# Mutating a nanobody against a bacterial transcriptional regulator

The target, a bacterial transcriptional regulator: MANEICPVRDVIARISDKWSILSIYALGAYGKLRFSELIHKIDGISHRMLTVTLRNLEGDGYIKRTVYAEVPPRVDYELTELGRSLMQELSGIIGWAEKNGKEILAFRNKK

The starting nanobody, numbered sequentially along its chain: EVQLVESGGGLVQAGGSLRLSCAASGRTSEVAIMGWFRQAPGKERTFVARIYLAIGATYYADSVKGRFTISRDNAKNTVYLQMNSLKPEDTAIYYCAARIILKNFGSISYWGQGTQVTVSS

Predicted starting complex, target first:
């Protein structure tokens, strides 16, 4: 048995930042979106940061980028099958947070 | 504005089935999530099921997994809750909810008026 815990840690680390999570969530919630639509869905993200985020997500196989030969070219982003399976797990975590949020906040506010 | 109208509630014997419907109207193009909550007498409203309309992903409360199925018909702006193997503890007012996702994980929720489901033993 290899002691490569890194694959799990690496996978989680690459999707754990807020921009990656918000991008996956937006595409899961609204489906196929253009870059400009993602900018509007994700408050505070810069064009540069969204570009980097989408490149990383595409590189890991969570999203696909489709270029349509139009004038000007249309570029759409959407979740791959792998990205959809991740969104399924994210929606579970979000549900868990909604279910337990009062308890978590009550604990945090015990000072 | 989003308006939600539930239907399909009623009285059913334990072990029976009901199918709830929720039709959405108004500004439905921005709605990302629809789902069901329920409120038993004297208790807080609790989550039952939700569906992400664009991709069809679903999530269920543990108490209903395997018995309830949420589904959608996007052309009709309608979601359904198929409730099988009903138990007396499923007795509640069932509320349809629609959610628009705002920036930074914020949301606005719209609620229906609710439909009564009563499961007799």
């Amino acid at each position: 048995m290899a002691n490569e815990i890194c694959p799990v840690r690496d996978v989680i680390a690459r999707i754990s930042d807020k921009w990656s999570i918000l991008s996956i969530y937006a595409l899961g919630a609204y489906g196929k979106l253009r870059f400009s639509e993602l900018i509007h869905k994700i408050d505070g993200i810069s064009h540069r940061m969204l570009t980097v985020t989408l490149r990383n997500l595409e590189g890991d196989g969570y999203i696909k980028r489709t270029v349509y030969a139009e004038v000007p070219p249309r570029v759409d982003y959407e979740l791959t099958e792998l990205g959809r399976s991740l969104m399924q797990e994210l929606s579970g975590i979000i549900g868990w947070a909604e279910k337990n949020g009062k308890e978590i906040l009550a604990f945090r506010n015990k000072k | 504005e989003v308006q939600l109208v539930e239907s399909g509630g009623g009285l059913v014997q334990a072990g029976g089935s009901l199918r709830l419907s929720c039709a959405a109207s108004g500004r439905t193009s921005e709605v990302a999530i629809m789902g069901w909550f329920r409120q038993a007498p004297g208790k807080e409203r609790t989550f039952v099921a939700r569906i992400y309309l664009a991709i069809g992903a679903t999530y269920y409360a543990d108490s209903v997994k395997g018995r309830f199925t949420i589904s959608r018909d996007n052309a009709k702006n309608t979601v359904y809750l198929q409730m099988n193997s009903l138990k007396p503890e499923d007795t509640a007012i069932y509320y349809c909810a629609a959610r628009i996702i705002l920036k930074n994980f914020g949301s606005i929720s719209y609620w229906g008026q609710g439909t009564q489901v009563t499961v007799s033993s």

All structures and binding outcomes here are computed predictions, and none has been checked by experiment.

## Step 1: alanine 32 to asparagine

In the Asn32 variant, the predicted bond with the target is stronger than in the starting sequence. In the binder's CDR1, alanine rests against target Ala29 and Tyr30. Asparagine keeps the Tyr30 contact and hydrogen-bonds to the Ala29 backbone, which probably outweighs the contacts lost in CDR2. This variant becomes the parent sequence.

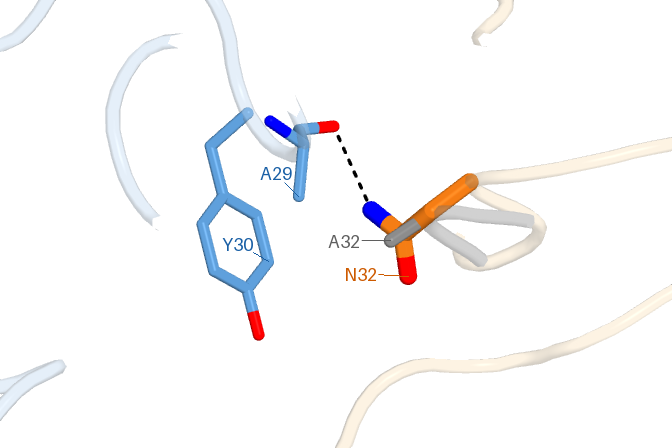
Alanine 32 to asparagine beside target Ala29 and Tyr30, with the old side chain gray, the new one orange and target residues blue. The close-ups each come from a single predicted structure, whose polar contacts are dashed; some don't hold up in repeat predictions, and the text doesn't count them.

## Step 2: isoleucine 55 to valine, arginine 99 to lysine

This form is predicted to grip the target more tightly. In CDR2, valine packs less against target Arg84 but keeps the backbone hydrogen bond to it and the contact with Gly28. In CDR3, lysine preserves the salt bridge to target Glu98. Binder Arg50 regains a hydrogen bond to the target's Ser91 backbone. Neither mutation can be credited alone, and both carry forward.

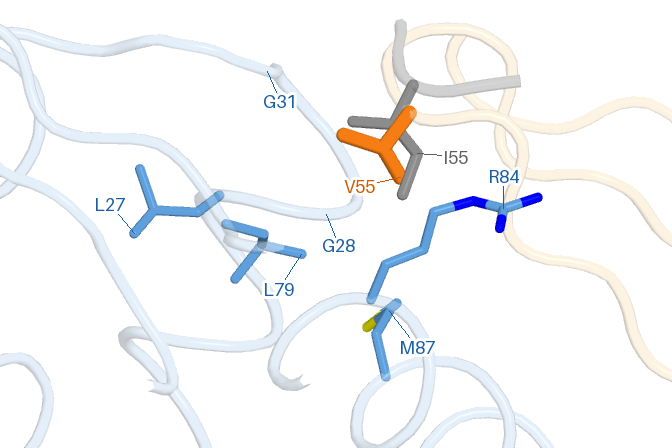
Isoleucine 55 to valine near target Gly28, Arg84 and Met87.

## Step 3: tyrosine 52 to serine, tyrosine 59 to proline, asparagine 104 to aspartate

The variant shows far poorer predicted binding, with no reliable placement on the target. In the parent sequence, Tyr52 lies against target Tyr25, Met87 and Ser91, Tyr59 against Gly92, and Asn104 against Asp43. Losing two aromatic rings could be responsible, as could putting a negative charge beside Asp43. The parent sequence stays.

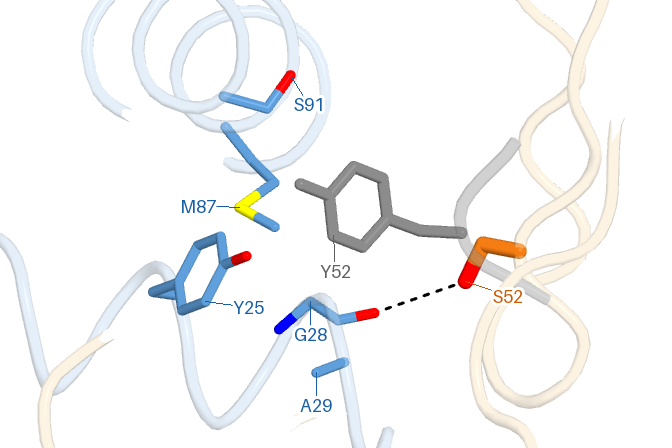
Tyrosine 52 to serine among target Tyr25, Met87 and Ser91.

## Step 4: asparagine 32 to alanine, phenylalanine 105 to leucine

With these mutations, predicted affinity falls. Restoring alanine removes the hydrogen bond to target Ala29. In CDR3, Phe105 spans target Leu22, Tyr25, Ala26, Lys41 and Ile42, whereas leucine keeps only Leu22 and Tyr25 and reaches Ile94 as the binder shifts. Both changes may contribute, and neither is kept.

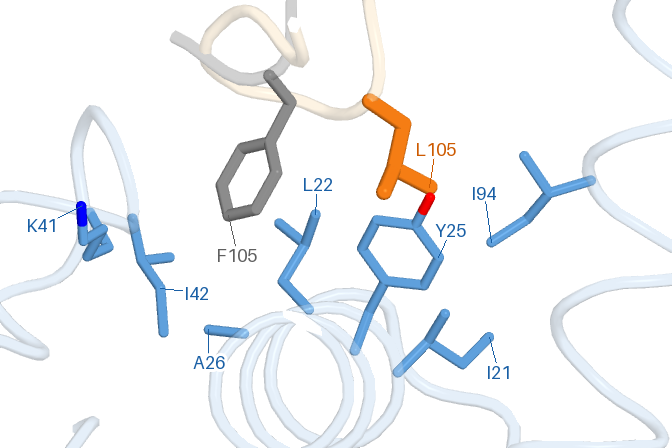
Phenylalanine 105 to leucine near target Leu22, Tyr25, Ile42 and Ile94.

## Step 5: threonine 58 to leucine, tyrosine 59 to leucine, leucine 102 to tryptophan

Together, these mutations weaken predicted affinity. Leu58 gains a backbone hydrogen bond to target Gln88, and Trp102 simply keeps the existing one to Tyr30. Leu59, however, only grazes target Gly92, where tyrosine packs well. A flat ring may better suit the helix surface that glycine leaves exposed. All three are dropped.

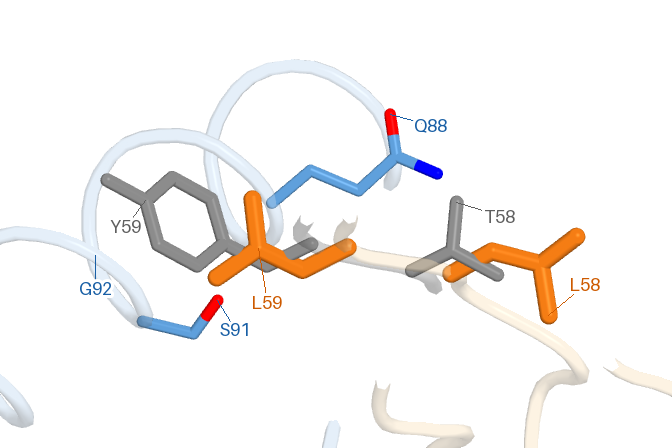
Tyrosine 59 to leucine and threonine 58 to leucine beside target Gln88, Ser91 and Gly92.

## Step 6: phenylalanine 105 to tyrosine

In the Tyr105 variant, the modelled bond with the target is much weaker than in the parent sequence. Tyrosine holds on to target Leu22 but loses Tyr25, Ala26, Lys41 and Ile42. The only chemical difference is a hydroxyl, which suggests a snug, largely nonpolar pocket that cannot accommodate it. Phenylalanine stays.

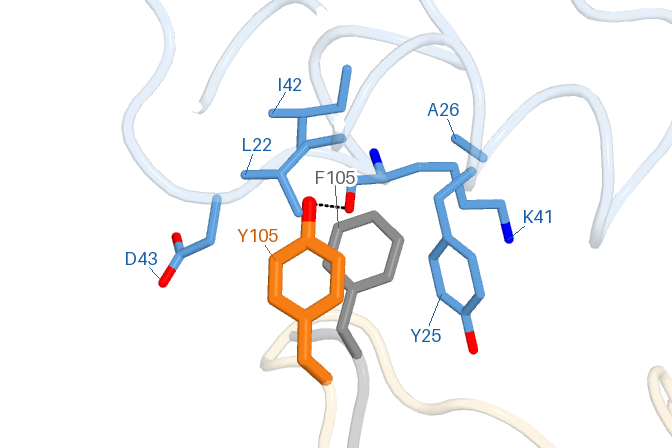
Phenylalanine 105 to tyrosine among target Leu22, Tyr25, Ala26, Lys41 and Ile42.

## Step 7: glycine 56 to alanine, leucine 102 to lysine

This form is expected to grip the target less tightly. Glycine's faint contact with target Arg84 disappears, and neighboring binder Val55 loses its backbone hydrogen bond to that arginine. Lys102 also gives up leucine's backbone bond to target Tyr30. The added methyl at 56 may disturb the CDR2 turn, though its effect is not isolated. Neither mutation carries forward.

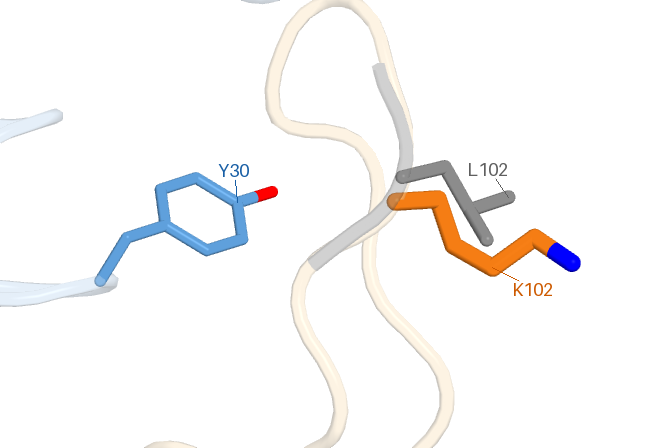
Leucine 102 to lysine beside target Tyr30.

## Step 8: tyrosine 52 to lysine, alanine 54 to lysine, leucine 102 to isoleucine

The variant shows much poorer predicted binding and finds no dependable pose. Long, charged side chains replace the ring against target Tyr25 and Met87 and the methyl against Tyr30, plausibly a poor match for these uncharged surfaces. The part played by Ile102 is unknown. The set is discarded.

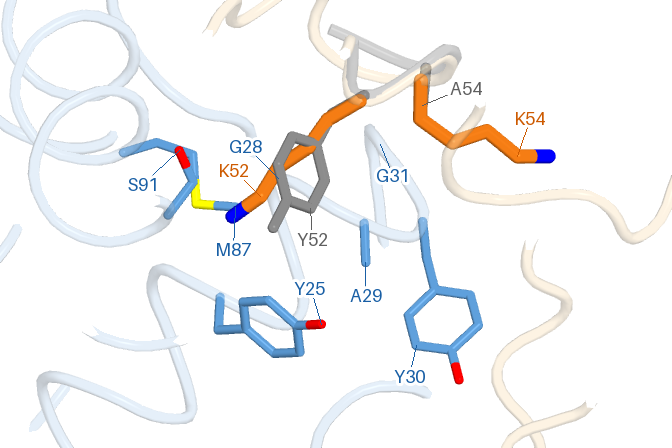
Tyrosine 52 to lysine and alanine 54 to lysine, overlaid on the parent sequence's pose near target Tyr25, Tyr30 and Met87.

## Step 9: asparagine 104 to serine, phenylalanine 105 to histidine

With this pair introduced, computed affinity drops sharply. Serine only brushes target Asp43, against which asparagine packs. Histidine, like tyrosine before it, retains just target Leu22 from phenylalanine's pocket. That fits a site that dislikes polar rings, although serine may share the cost. The parent sequence is unchanged.

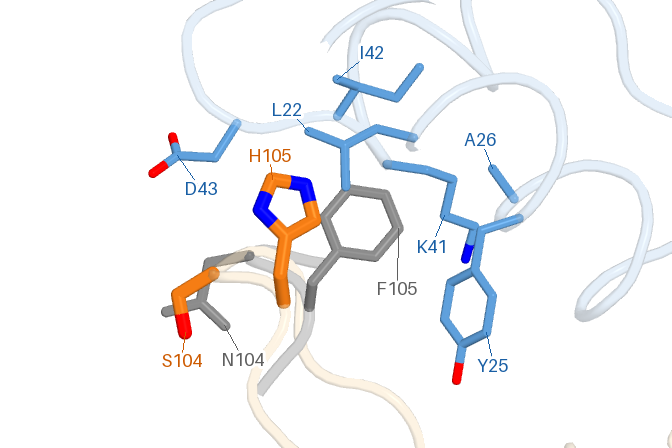
Phenylalanine 105 to histidine and asparagine 104 to serine near target Leu22, Tyr25 and Asp43.

## Step 10: isoleucine 33 to valine, asparagine 104 to glycine, serine 109 to threonine

These mutations improve predicted affinity. Val33 and Thr109 make no lasting contact with the target. Gly104 trades asparagine's packing on target Asp43 for a hydrogen bond between its own backbone and that of Lys41. Binder Lys103 now reaches target His40, and Ile101 packs against Tyr25. Glycine may let CDR3 settle closer, but this step cannot separate the three. All enter the parent sequence.

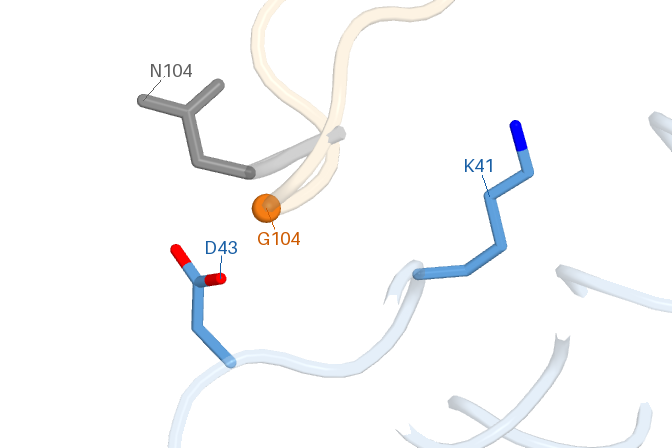
Asparagine 104 to glycine beside target Lys41 and Asp43.

## Step 11: alanine 57 to aspartate, leucine 102 to isoleucine, lysine 103 to serine

In this variant, the predicted bond with the target is far weaker than in the parent sequence. Asp57 swaps packing on target Gln88 for a salt bridge to Arg84, and Ile102 loses a faint contact with Tyr30. Serine forfeits lysine's salt bridge to target Asp43 and its packing on His40. Contacts made by binder Asn32, Tyr52 and Val55 also go, so the new charge pair apparently cannot cover the losses. None is retained.

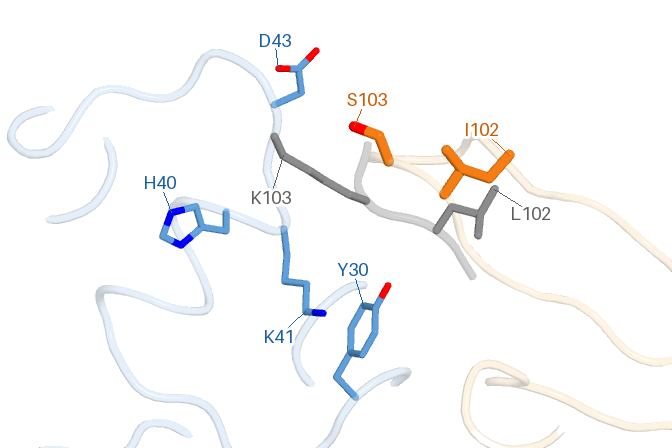
Lysine 103 to serine and leucine 102 to isoleucine near target Tyr30, His40 and Asp43.

## Step 12: alanine 54 to phenylalanine, leucine 102 to serine

This form is modelled to grip the target less tightly. Phenylalanine contacts target Tyr30 as alanine does, and serine forms a backbone hydrogen bond to it. These local contacts do not explain the decline. Losses elsewhere in CDR3 might, including the salt bridge from binder Lys103 to target Asp43. Both mutations are set aside.

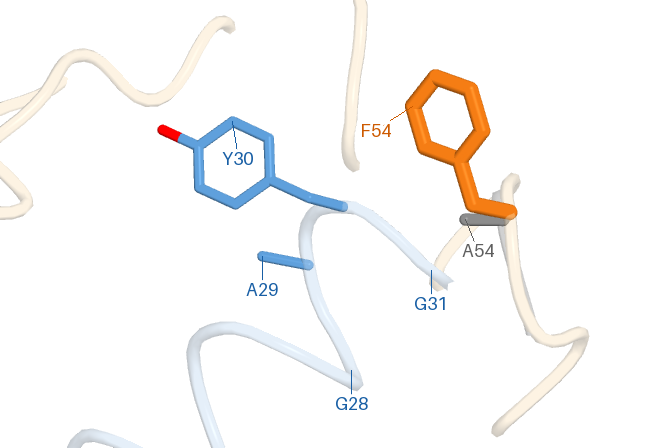
Alanine 54 to phenylalanine near target Ala29 and Tyr30.

## Step 13: valine 55 to tyrosine, threonine 58 to glycine

The variant shows far poorer computed binding. Tyrosine hydrogen-bonds to the backbones of target Leu27 and Leu79 and packs more widely than valine, but lacks its backbone bond to Arg84. Glycine loses threonine's backbone bond to target Gln88, and binder Arg50, Ala54 and Ala57 lose contacts too. One residue's gains may come at the expense of the whole loop. The parent sequence stands.

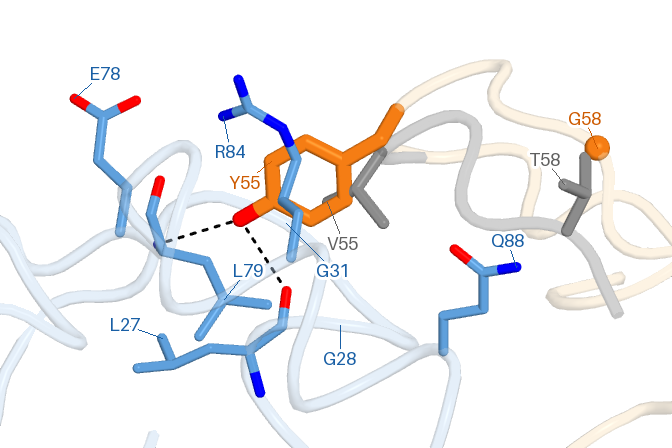
Valine 55 to tyrosine and threonine 58 to glycine near target Leu27, Leu79, Arg84 and Gln88.

## Step 14: tyrosine 52 to threonine, alanine 54 to arginine, threonine 58 to alanine

With these mutations, predicted affinity falls steeply, and no credible pose emerges. Threonine is probably too short to span target Tyr25, Met87 and Ser91. Arginine adds bulk and charge beside target Tyr30, while position 58 changes next to Gln88. The individual effects are unresolved, and all three are left behind.

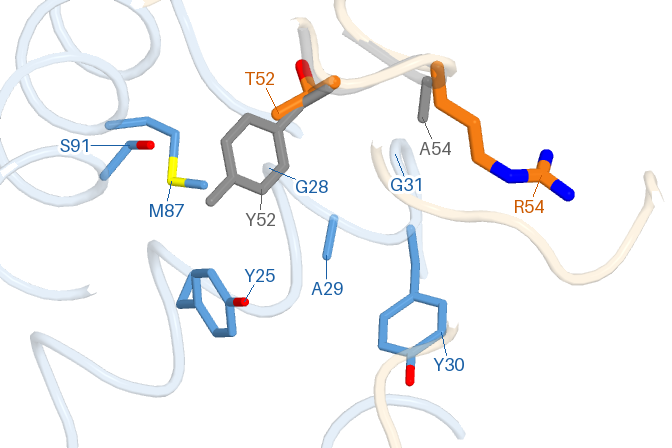
Tyrosine 52 to threonine and alanine 54 to arginine, overlaid on the parent sequence's pose near target Tyr25, Tyr30 and Met87.

## Step 15: tyrosine 52 to glycine, glycine 56 to glutamine

This pair greatly weakens predicted affinity, leaving the binder's placement uncertain. Gly52 has no side chain to lay against target Tyr25 and Met87, and Gln56 may restrict the turn near Gln88. Every nonaromatic replacement at 52 has ended this way, though always alongside other mutations. Neither change is adopted.

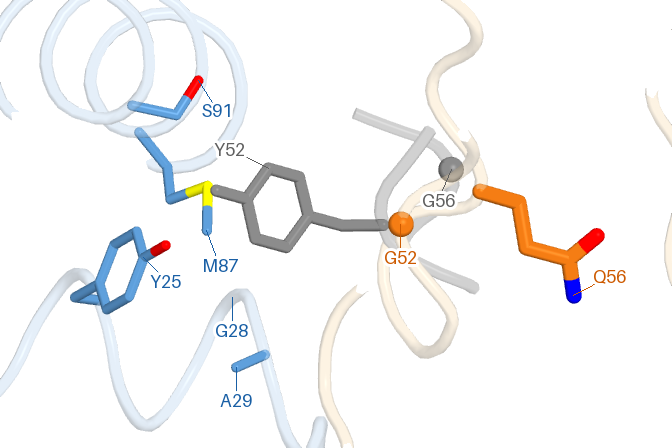
Tyrosine 52 to glycine and glycine 56 to glutamine, with target Tyr25, Met87 and Ser91.

## Step 16: glycine 104 to threonine

In the Thr104 variant, the computed bond with the target is much weaker than in the parent sequence. The backbone hydrogen bond to target Lys41 gives way to a glancing contact with Asp43. Binder Lys103 loses its salt bridge, and Phe105 loses target Ala26. This lone mutation suggests that the loop's close approach depends on glycine's small size or flexibility. Glycine stays.

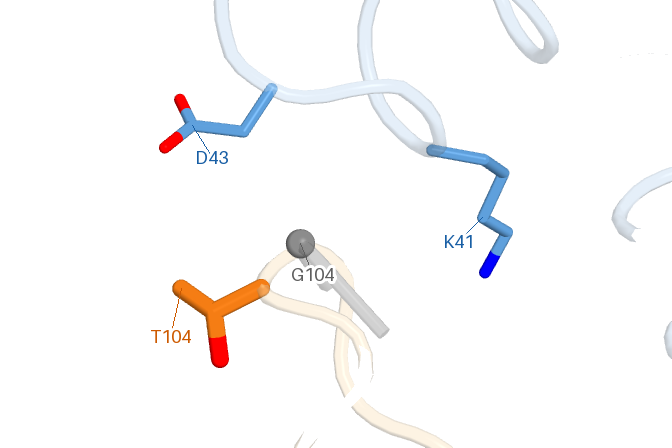
Glycine 104 to threonine beside target Lys41 and Asp43.

## Step 17: tyrosine 52 to phenylalanine, isoleucine 101 to proline

This form is predicted to grip the target far less tightly. Phe52 keeps target Tyr25 and Met87 but exchanges Ser91 for Ala29. Proline loses isoleucine's packing on target Tyr25 and Tyr30 and its backbone hydrogen bond to Tyr30, and the binder shifts. Proline's rigid backbone is a plausible cause, although the missing hydroxyl at 52 could matter too. Both are dropped.

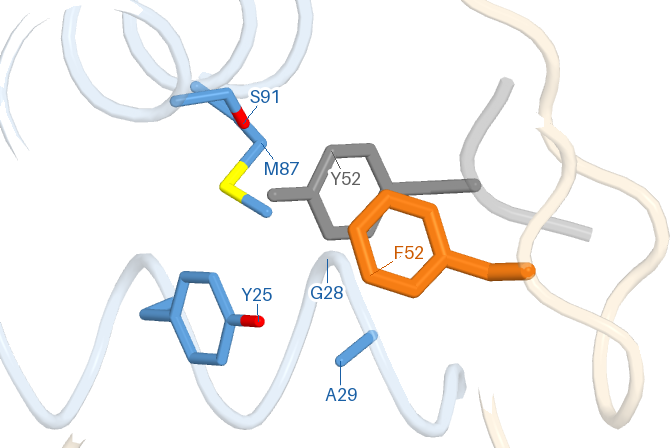
Tyrosine 52 to phenylalanine among target Tyr25, Ala29, Met87 and Ser91.

## What the target wants from a binder

The best design comes from step 10 and carries Asn32, Val33, Val55, Lys99, Gly104 and Thr109. Its predicted binding is far better than the starting nanobody's, with moderate confidence in the modelled interface.

Its sequence: EVQLVESGGGLVQAGGSLRLSCAASGRTSEVNVMGWFRQAPGKERTFVARIYLAVGATYYADSVKGRFTISRDNAKNTVYLQMNSLKPEDTAIYYCAAKIILKGFGSITYWGQGTQVTVSS

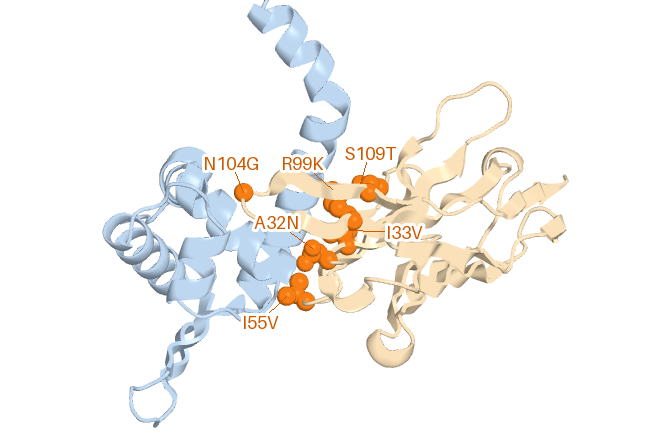
The final complex, with the target pale blue, the binder pale orange and side chains that differ from the start as orange spheres.

The predictions favor aromatic and nonpolar packing around target Tyr25: binder Tyr52 toward Met87, Ile101 toward Tyr30, and Phe105 toward Leu22 and Ile42. Binder Tyr59 adds a ring over target Gly92.

They also favor lysines at binder positions 99 and 103, facing target Glu98 and Asp43, with hydrogen bonds from binder Asn32 and Arg50 to target Ala29 and Ser91. Glycine at 104 appears to let CDR3 meet the target's Lys41 backbone. Compact residues at 54 through 58 seem to keep CDR2 seated against target Tyr30, Arg84 and Gln88.

The clearest mutations to avoid, each tested alone, are tyrosine at 105 and threonine at 104. Combined mutations also argue against replacing Tyr52, enlarging residues 54 to 56, shortening Lys103 or placing proline at 101.